Client: My target is an Ig-like domain of human obscurin-like protein 1. What chemical problem does the site pose?

Consultant: It is largely β-strand, so a binder must satisfy exposed backbone hydrogen-bonding groups while covering nonpolar side chains that lie among charges of both signs. Every structure and outcome here comes from computational prediction, with nothing measured in an assay.

Client: The target sequence is: PVHILSPQDRVSLTFTTSERVVLTCELSRVDFPATWYKDGQKVEESELLVVKMDGRKHRLILPEAKVQDSGEFECRTEGVSAFFGVT

My 68-residue starting minibinder is: LPISITVEKLSNNTYAFYATSDGFKMAGPYNFDDDVDDELEAEVEEKAEEFAEDFEEMIAEEEEEEEQ

In silico complex, binder last:
């Protein structure tokens, strides 16, 4: 089975600007695909937003978090999602 | 190098783990297969330790990248 939060349960994280922030979502299956979304839109990787998969773990990394990175992040897999409130 | 780990119970079988150090933060959920009770609290602690190890590895990787 796949391990992720229901939509009603979400992780809340606060940060200071310029901190490195990592959101991690662990699935029960190795190399199982997941997609990251921010405020309902698929994220685009850049020098300021990196996505990595390491076995069962999917990470979204903000190497230097800014106020504009605040919002609701989602790690989405086949019909289930984990939500992160980032401020 | 000190880190702080926080564990938050979100439901009977779901926990959120948070790790903080100076300049670094990581957070993530974990869903257990069964509802967590007294018998399963040891598994939550094990996951918290794994989370802390992952955080330490992330920090170590960043320190290597900061070399001149």
């Amino acid at each position: 089975p796949v391990h992720i939060l229901s939509p009603q349960d979400r992780v809340s994280l606060t940060f200071t600007t310029s901190e490195r922030v990592v959101l991690t979502c662990e699935l029960s299956r190795v190399d199982f695909p997941a997609t990251w979304y921010k405020d309902g839109q698929k994220v685009e990787e850049s020098e300021l937003l990196v996505v990595k998969m390491d076995g069962r773990k999917h990470r979204l990394i903000l190497p230097e978090a800014k106020v504009q990175d605040s919002g609701e992040f989602e790690c989405r897999t086949e019909g289930v999602s984990a939500f992160f409130g980032v401020t | 190098l000190p880190i702080s780990i926080t564990v938050e119970k979100l439901s009977n079988n779901t926990y959120a783990f948070y790790a903080t150090s100076d300049g670094f933060k990581m957070a993530g959920p974990y869903n257990f297969d069964d509802d967590v009770d007294d018998e399963l609290e040891a598994e939550v602690e094990e996951k918290a330790e794994e989370f802390a190890e992952d955080f330490e590895e992330m920090i170590a990787e960043e320190e290597e990248e900061e070399e001149q």

How do they meet?

Consultant: In the model, binder G23, K25 and A27, in and just before strand 3, pair with the backbone of target R20, V22 and T24. Strands 1 and 2 reach target D9, V11 and S12, while helix 1 contributes packing and salt bridges.

Client: Take the binder substitutions T14→I, F24→Y, M58→L and E66→A. T14 grazes target L5, F24 rests on target R20, M58 covers target V22, and E66 has no steady partner.

Consultant: Predicted binding is improved, and this becomes the working design. I14 now packs against target L5, Y24 and L58 keep their predecessors' partners, and binder E50 gains a salt bridge to target K57, though near the like-charged target E26. Extra nonpolar contact may help, but no single substitution can be credited.

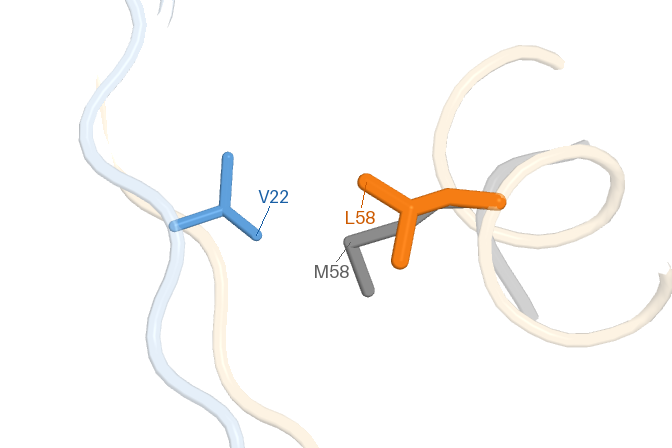
M58→L beside target V22, with the old side chain gray, the new one orange and target residues blue. These views use one predicted model apiece and draw its polar contacts as dashes; the text follows the consensus of the predictions, so the two can differ.

Client: What about L10→F, Y18→A, Y24→D and L58→W? L10 meets target D9; Y18 covers target V11 and S12, hydrogen-bonding to the latter's backbone. Y24 and L58 sit on target R20 and V22.

Consultant: This variant scores far below the working design and has no reliable binding arrangement. Removing two aromatic rings while putting a bulky tryptophan into the helix plausibly spoils the fit.

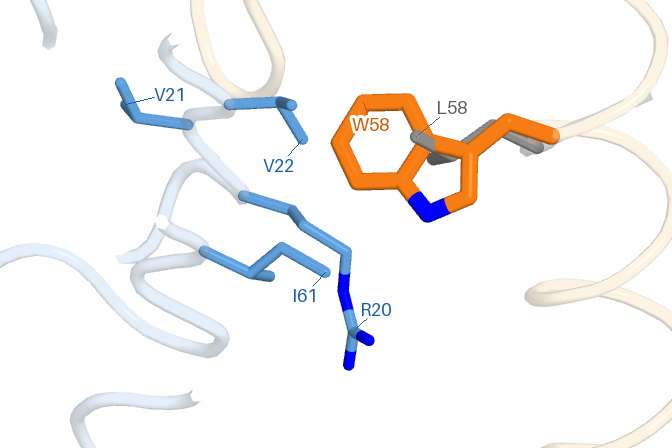
L58→W overlaid on the earlier pose, with target R20, V21, V22 and I61.

Client: And L10→E, M26→V, A27→Y and N31→Y? L10 touches target D9, M26 target V22, and N31 brushes target H3 and I4. A27 packs on target L13 within the paired strand.

Consultant: Predicted affinity decreases sharply, and the model cannot place the binder with confidence. Tyrosine may be too large for alanine's space, and glutamate could repel target D9.

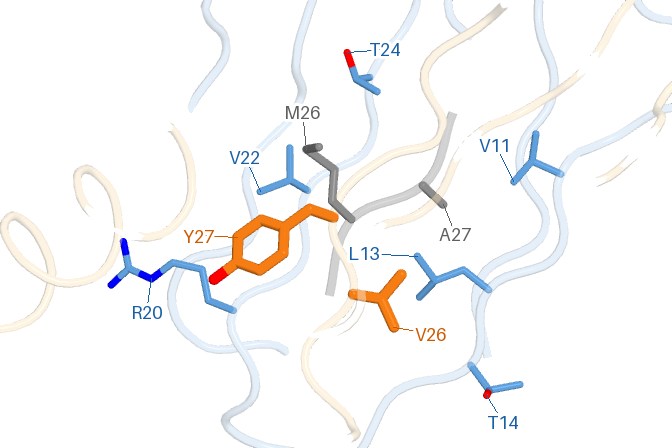
A27→Y and M26→V overlaid on the earlier pose, near target L13, V22 and T24.

Client: Consider L10→D, G23→H, P29→L and E62→Y. L10 lies against target D9, and P29 against target L5, V11 and F84. Target R20 bonds to G23's backbone and forms a salt bridge with E62.

Consultant: Predicted binding is reduced. H23 keeps the backbone bond, D10 makes only faint contact, and Y62 packs on target R20 and I61 without a salt bridge. L29, which has the backbone NH that proline lacks, bonds to target T24 and E26 and packs on target D9, V11 and A82, but leaves L5 and F84. Binder Y18 also loses target S12, and binder K25 loses target F15. The new bonds apparently cannot offset these losses.

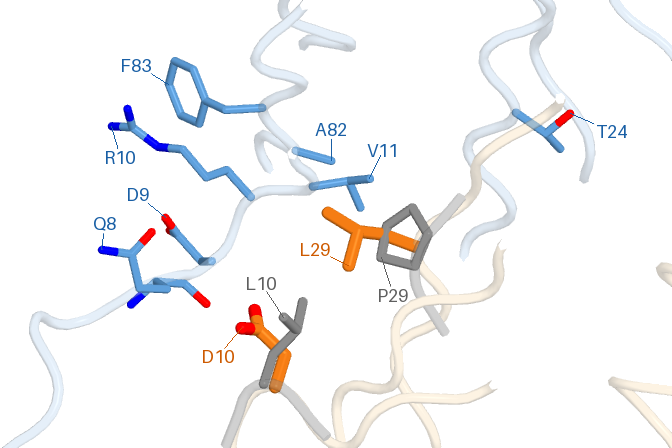
P29→L and L10→D among target D9, V11, T24 and A82.

Client: In the helix, what of E50→F, F51→I, D54→G and E62→I? F51 covers target T24. E50 pairs with target K57, D54 with target K57 and R59, and E62 with target R20.

Consultant: The variant scores well below the working design, with its placement uncertain. Three acids facing positive target residues disappear together, and glycine may also destabilize the helix.

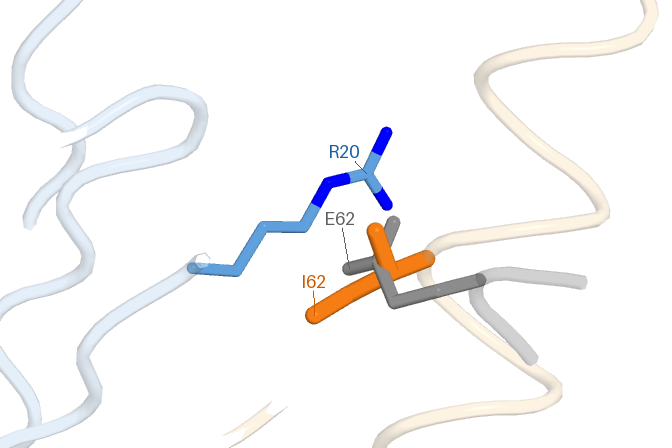
E62→I beside target R20.

Client: How do I3→V, K25→R and Q68→N fare? I3 and Q68 have no steady partners. Besides pairing backbones, K25 packs on target T14, F15 and E19, hydrogen-bonds to that threonine's backbone and forms a salt bridge with that glutamate.

Consultant: Conservative as they look, predicted affinity decreases greatly. R25 keeps all of lysine's contacts, while binder E50 moves away from target K57 and E26. The contacts do not explain so large a drop.

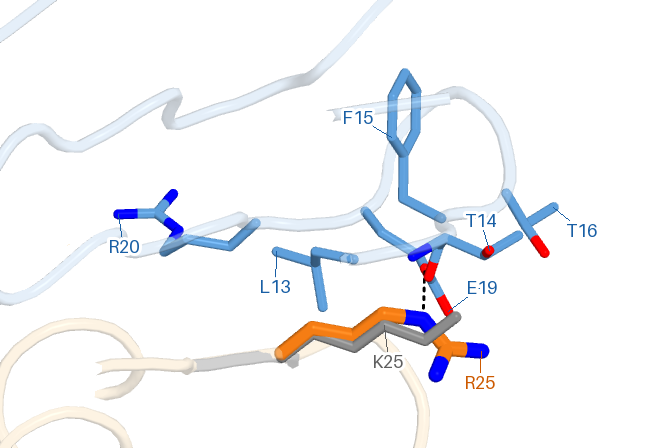
K25→R near target T14, F15 and E19.

Client: Suppose L10→D, I14→L and L58→I, which currently touch target D9, L5 and V22, respectively.

Consultant: Predicted binding is much reduced, and no dependable pose emerges. Aspartate would put like charges together at target D9. Branching may matter too, since isoleucine generally suits strands and leucine helices, and both swaps run against that.

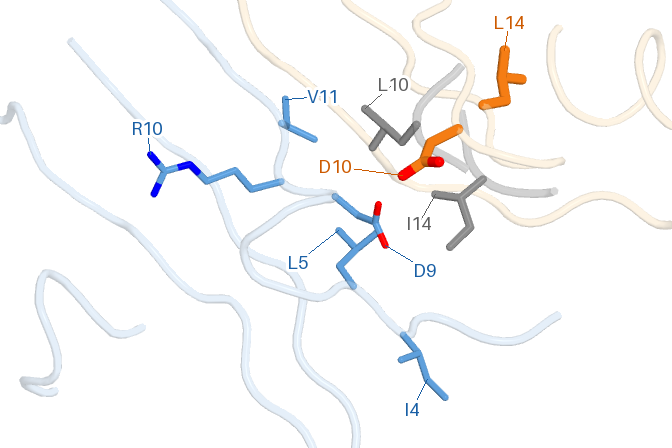
L10→D and I14→L overlaid on the earlier pose, near target L5 and D9.

Client: What happens with P29→L, N31→S and L58→F? P29 sits among target L5, V11 and F84, N31 skims target H3 and I4, and L58 covers target V22.

Consultant: It scores far below the working design, and the binder shifts. F58 stays on target V22 and S31 brushes target H3. L29 gains a backbone bond to target T24 but again loses F84. Binder Y18 stops packing on target S12, and binder E50 loses its salt bridge. Both leucine variants suggest that proline seats this region better, though neither isolates it.

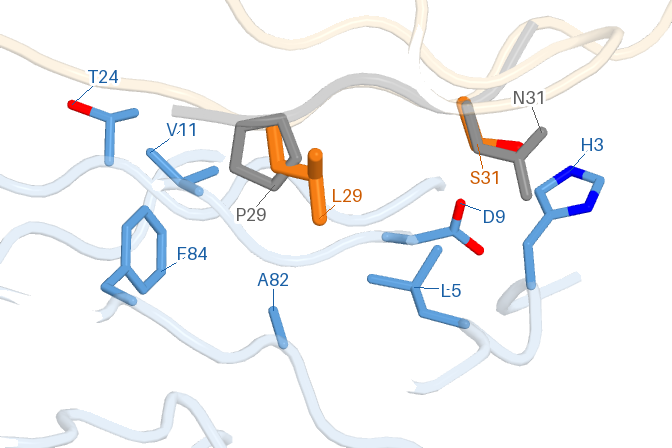
P29→L and N31→S near target H3, L5, V11 and F84.

Client: Take Y18→N, Y24→F, K25→R and D33→L. Y18 covers target V11 and S12, Y24 target R20, and K25 target T14, F15 and E19. D33 has no regular contact.

Consultant: Predicted affinity decreases steeply, leaving no trustworthy pose. Phenylalanine at 24 already packs in the starting design, so losing the ring at 18 or changing the lysine seems a likelier cause.

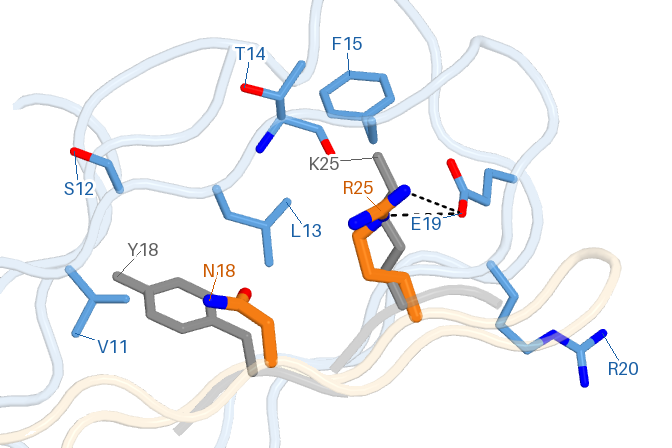
K25→R and Y18→N near target V11, S12, F15 and E19.

Client: And M26→G, K47→R, E50→V and F51→L? M26 and F51 pack on target V22 and T24, respectively, while K47 and E50 form salt bridges with target E26 and K57.

Consultant: The variant falls far below the working design in score, and its docking is unresolved. Glycine removes a packing side chain and probably loosens the pairing strand, while valine cannot form a salt bridge.

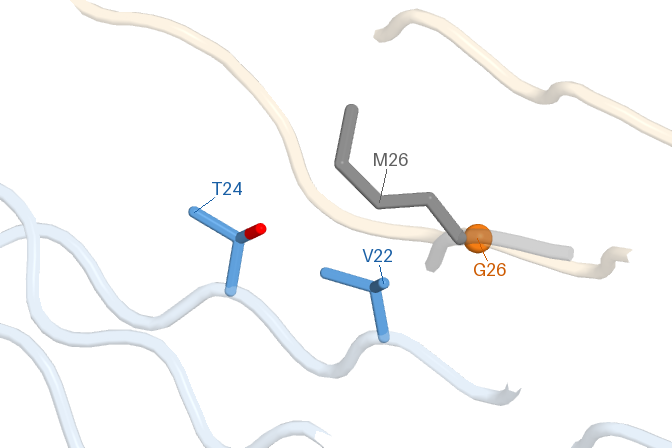
M26→G beside target V22 and T24.

Client: What about L10→E, Y18→S, P29→F and D33→M? L10 meets target D9, Y18 target V11 and S12, and P29 target L5, V11 and F84. D33 has no steady partner.

Consultant: Predicted binding is strongly reduced, with no convincing placement. Both residues covering target V11 change at once: serine may be too small and phenylalanine too bulky.

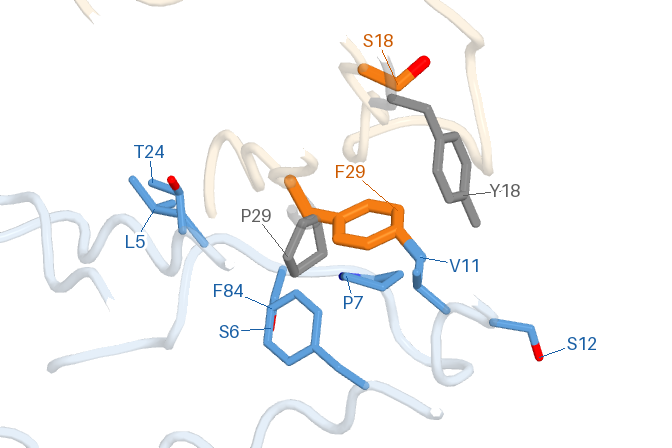
P29→F and Y18→S near target V11, S12 and F84.

Client: Consider L1→G, N31→R and E62→A. L1 makes no lasting contact, N31 grazes target H3 and I4, and E62 packs and forms a salt bridge with target R20.

Consultant: Predicted affinity increases, so these substitutions join the working design. G1 has no steady partner, R31 just reaches target P1, and A62 still packs on target R20. That salt bridge is evidently dispensable here, perhaps because water competes for exposed charges. The contacts offer no clear reason for the gain.

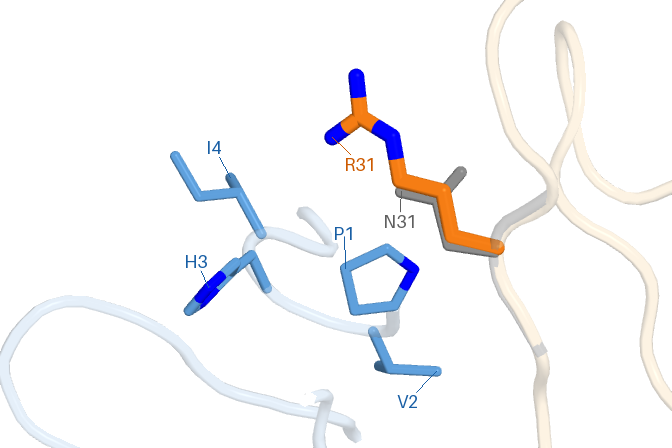
N31→R near target P1, V2, H3 and I4.

Client: From there, how do M26→F, P29→A, F51→L and D54→S compare? M26 now covers target V22 and T24, P29 target V11 and F84, and F51 target T24. D54 pairs with target K57 and R59.

Consultant: This scores far below the working design and yields no secure pose. Shrinking two nonpolar side chains and removing the acid between two positive charges probably costs too much contact.

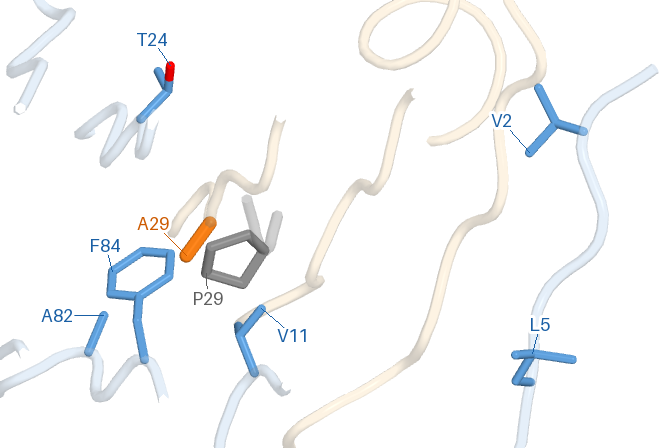
P29→A near target V11, A82 and F84.

Client: What of G23→W, M26→F and R31→I? G23 bonds to the backbone of target R20, M26 spans target V22 and T24, and R31 brushes target P1.

Consultant: Predicted binding is heavily reduced, and the binder's position is uncertain. Tryptophan may strain the loop leading into the paired strand, and a rigid ring may fit less readily than flexible methionine.

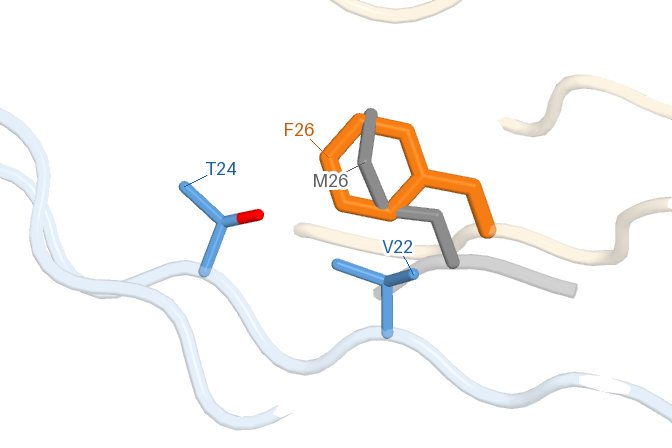
M26→F beside target V22 and T24.

Client: Suppose I14→V, R31→K, A62→L and E65→P. A62 packs on target R20. The others touch only lightly: I14 at target I4 and D9, R31 at target P1, and E65 at target R20.

Consultant: Predicted affinity decreases. V14 and K31 graze target L5, L62 trades packing for a backbone hydrogen bond to target R20, and P65 loses contact. Binder L58 moves from target R59 to V22, and binder E61 gains a salt bridge with target K52. Proline may disturb the helix end, but the cause is unclear.

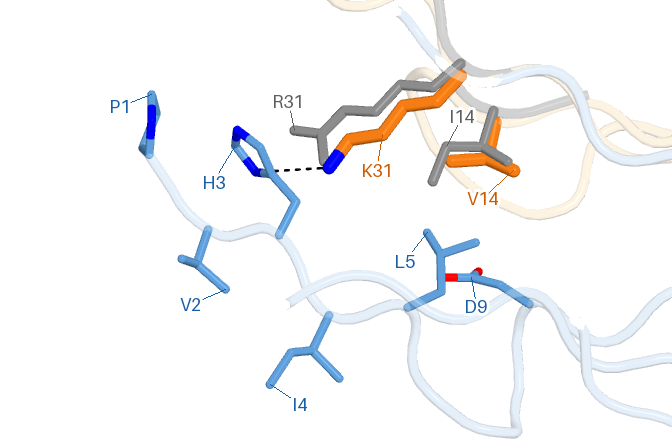
R31→K and I14→V near target P1, I4, L5 and D9.

Client: And Y18→I, K25→R, Y30→E and D34→S? Y18 covers target V11 and S12, K25 engages target T14, F15 and E19, and Y30 rests on target E26. D34 lacks a steady partner.

Consultant: The variant scores far lower than the working design, without a credible pose. Isoleucine cannot supply tyrosine's side-chain hydrogen bond, and glutamate would probably repel target E26.

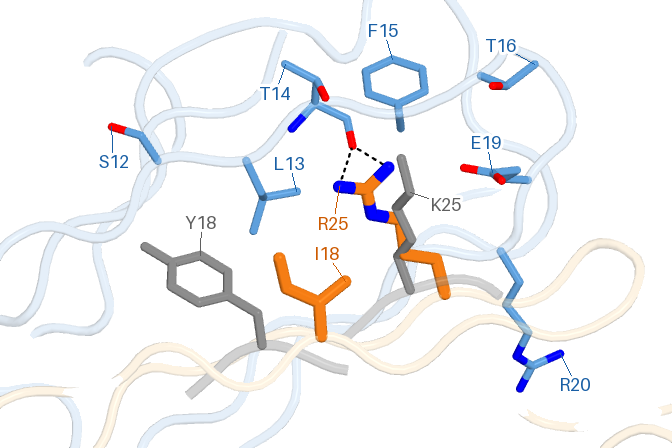
K25→R and Y18→I near target S12, F15 and E19.

Client: Take G23→A, Y24→D and A27→S. G23 and Y24 contact target R20, while A27 packs on target L13 and pairs with the backbone of target V22 and T24.

Consultant: Predicted binding is greatly reduced. The backbone bonds survive, D24 touches target R20 without a salt bridge, and binder K25 gains packing on target T14. However, S27 loses target L13, and binder M26 loses target T24. Strand pairing seems insufficient without nonpolar packing around it.

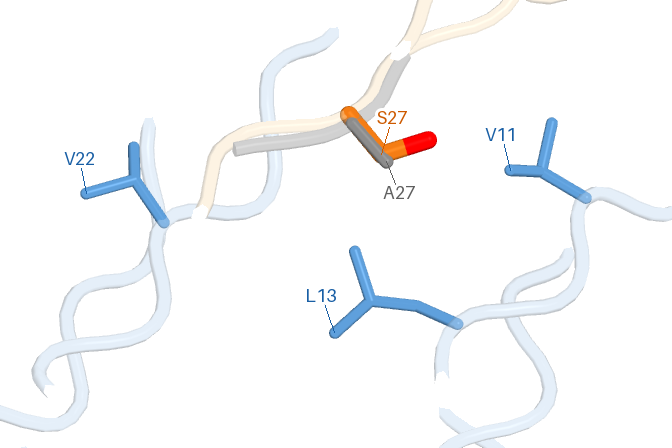
A27→S near target V11, L13 and V22.

Client: Which design is best overall?

Consultant: The one carrying L1→G, T14→I, F24→Y, N31→R, M58→L, E62→A and E66→A. It scores far above the start, with a confidently predicted interface: GPISITVEKLSNNIYAFYATSDGYKMAGPYRFDDDVDDELEAEVEEKAEEFAEDFEELIAEAEEEAEQ

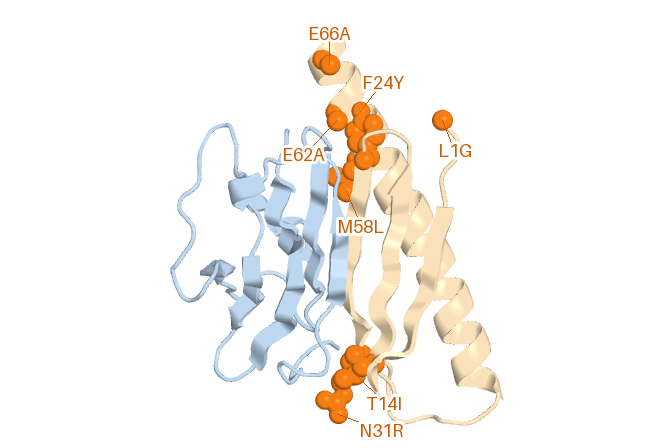
The final complex, with the target pale blue, the binder pale orange and side chains that differ from the start as orange spheres.

Client: So what does this target want from a binder?

Consultant: The predictions favor backbone pairing from binder G23, K25 and A27 to target R20, V22 and T24, surrounded by close packing. That means small, nonpolar A27 against target L13, flexible M26 over target V22 and T24, and compact P29 against target V11 and F84. Aromatic rings suit binder 18 at target V11 and S12, 24 at target R20, 30 at target E26, and 51 at target T24.

Among charges, they favor binder K25 at target E19, K47 at target E26, and acids at 50 and 54 facing target K57 and R59. Binder 62 can do without its acid.

Variants scoring lower include those with acids at binder 10, 24 or 30, arginine at 25, aromatic bulk at 26, 27 or 58, or any tested replacement of G23, Y18 or P29. These always come with other substitutions, so treat them as things to avoid provisionally.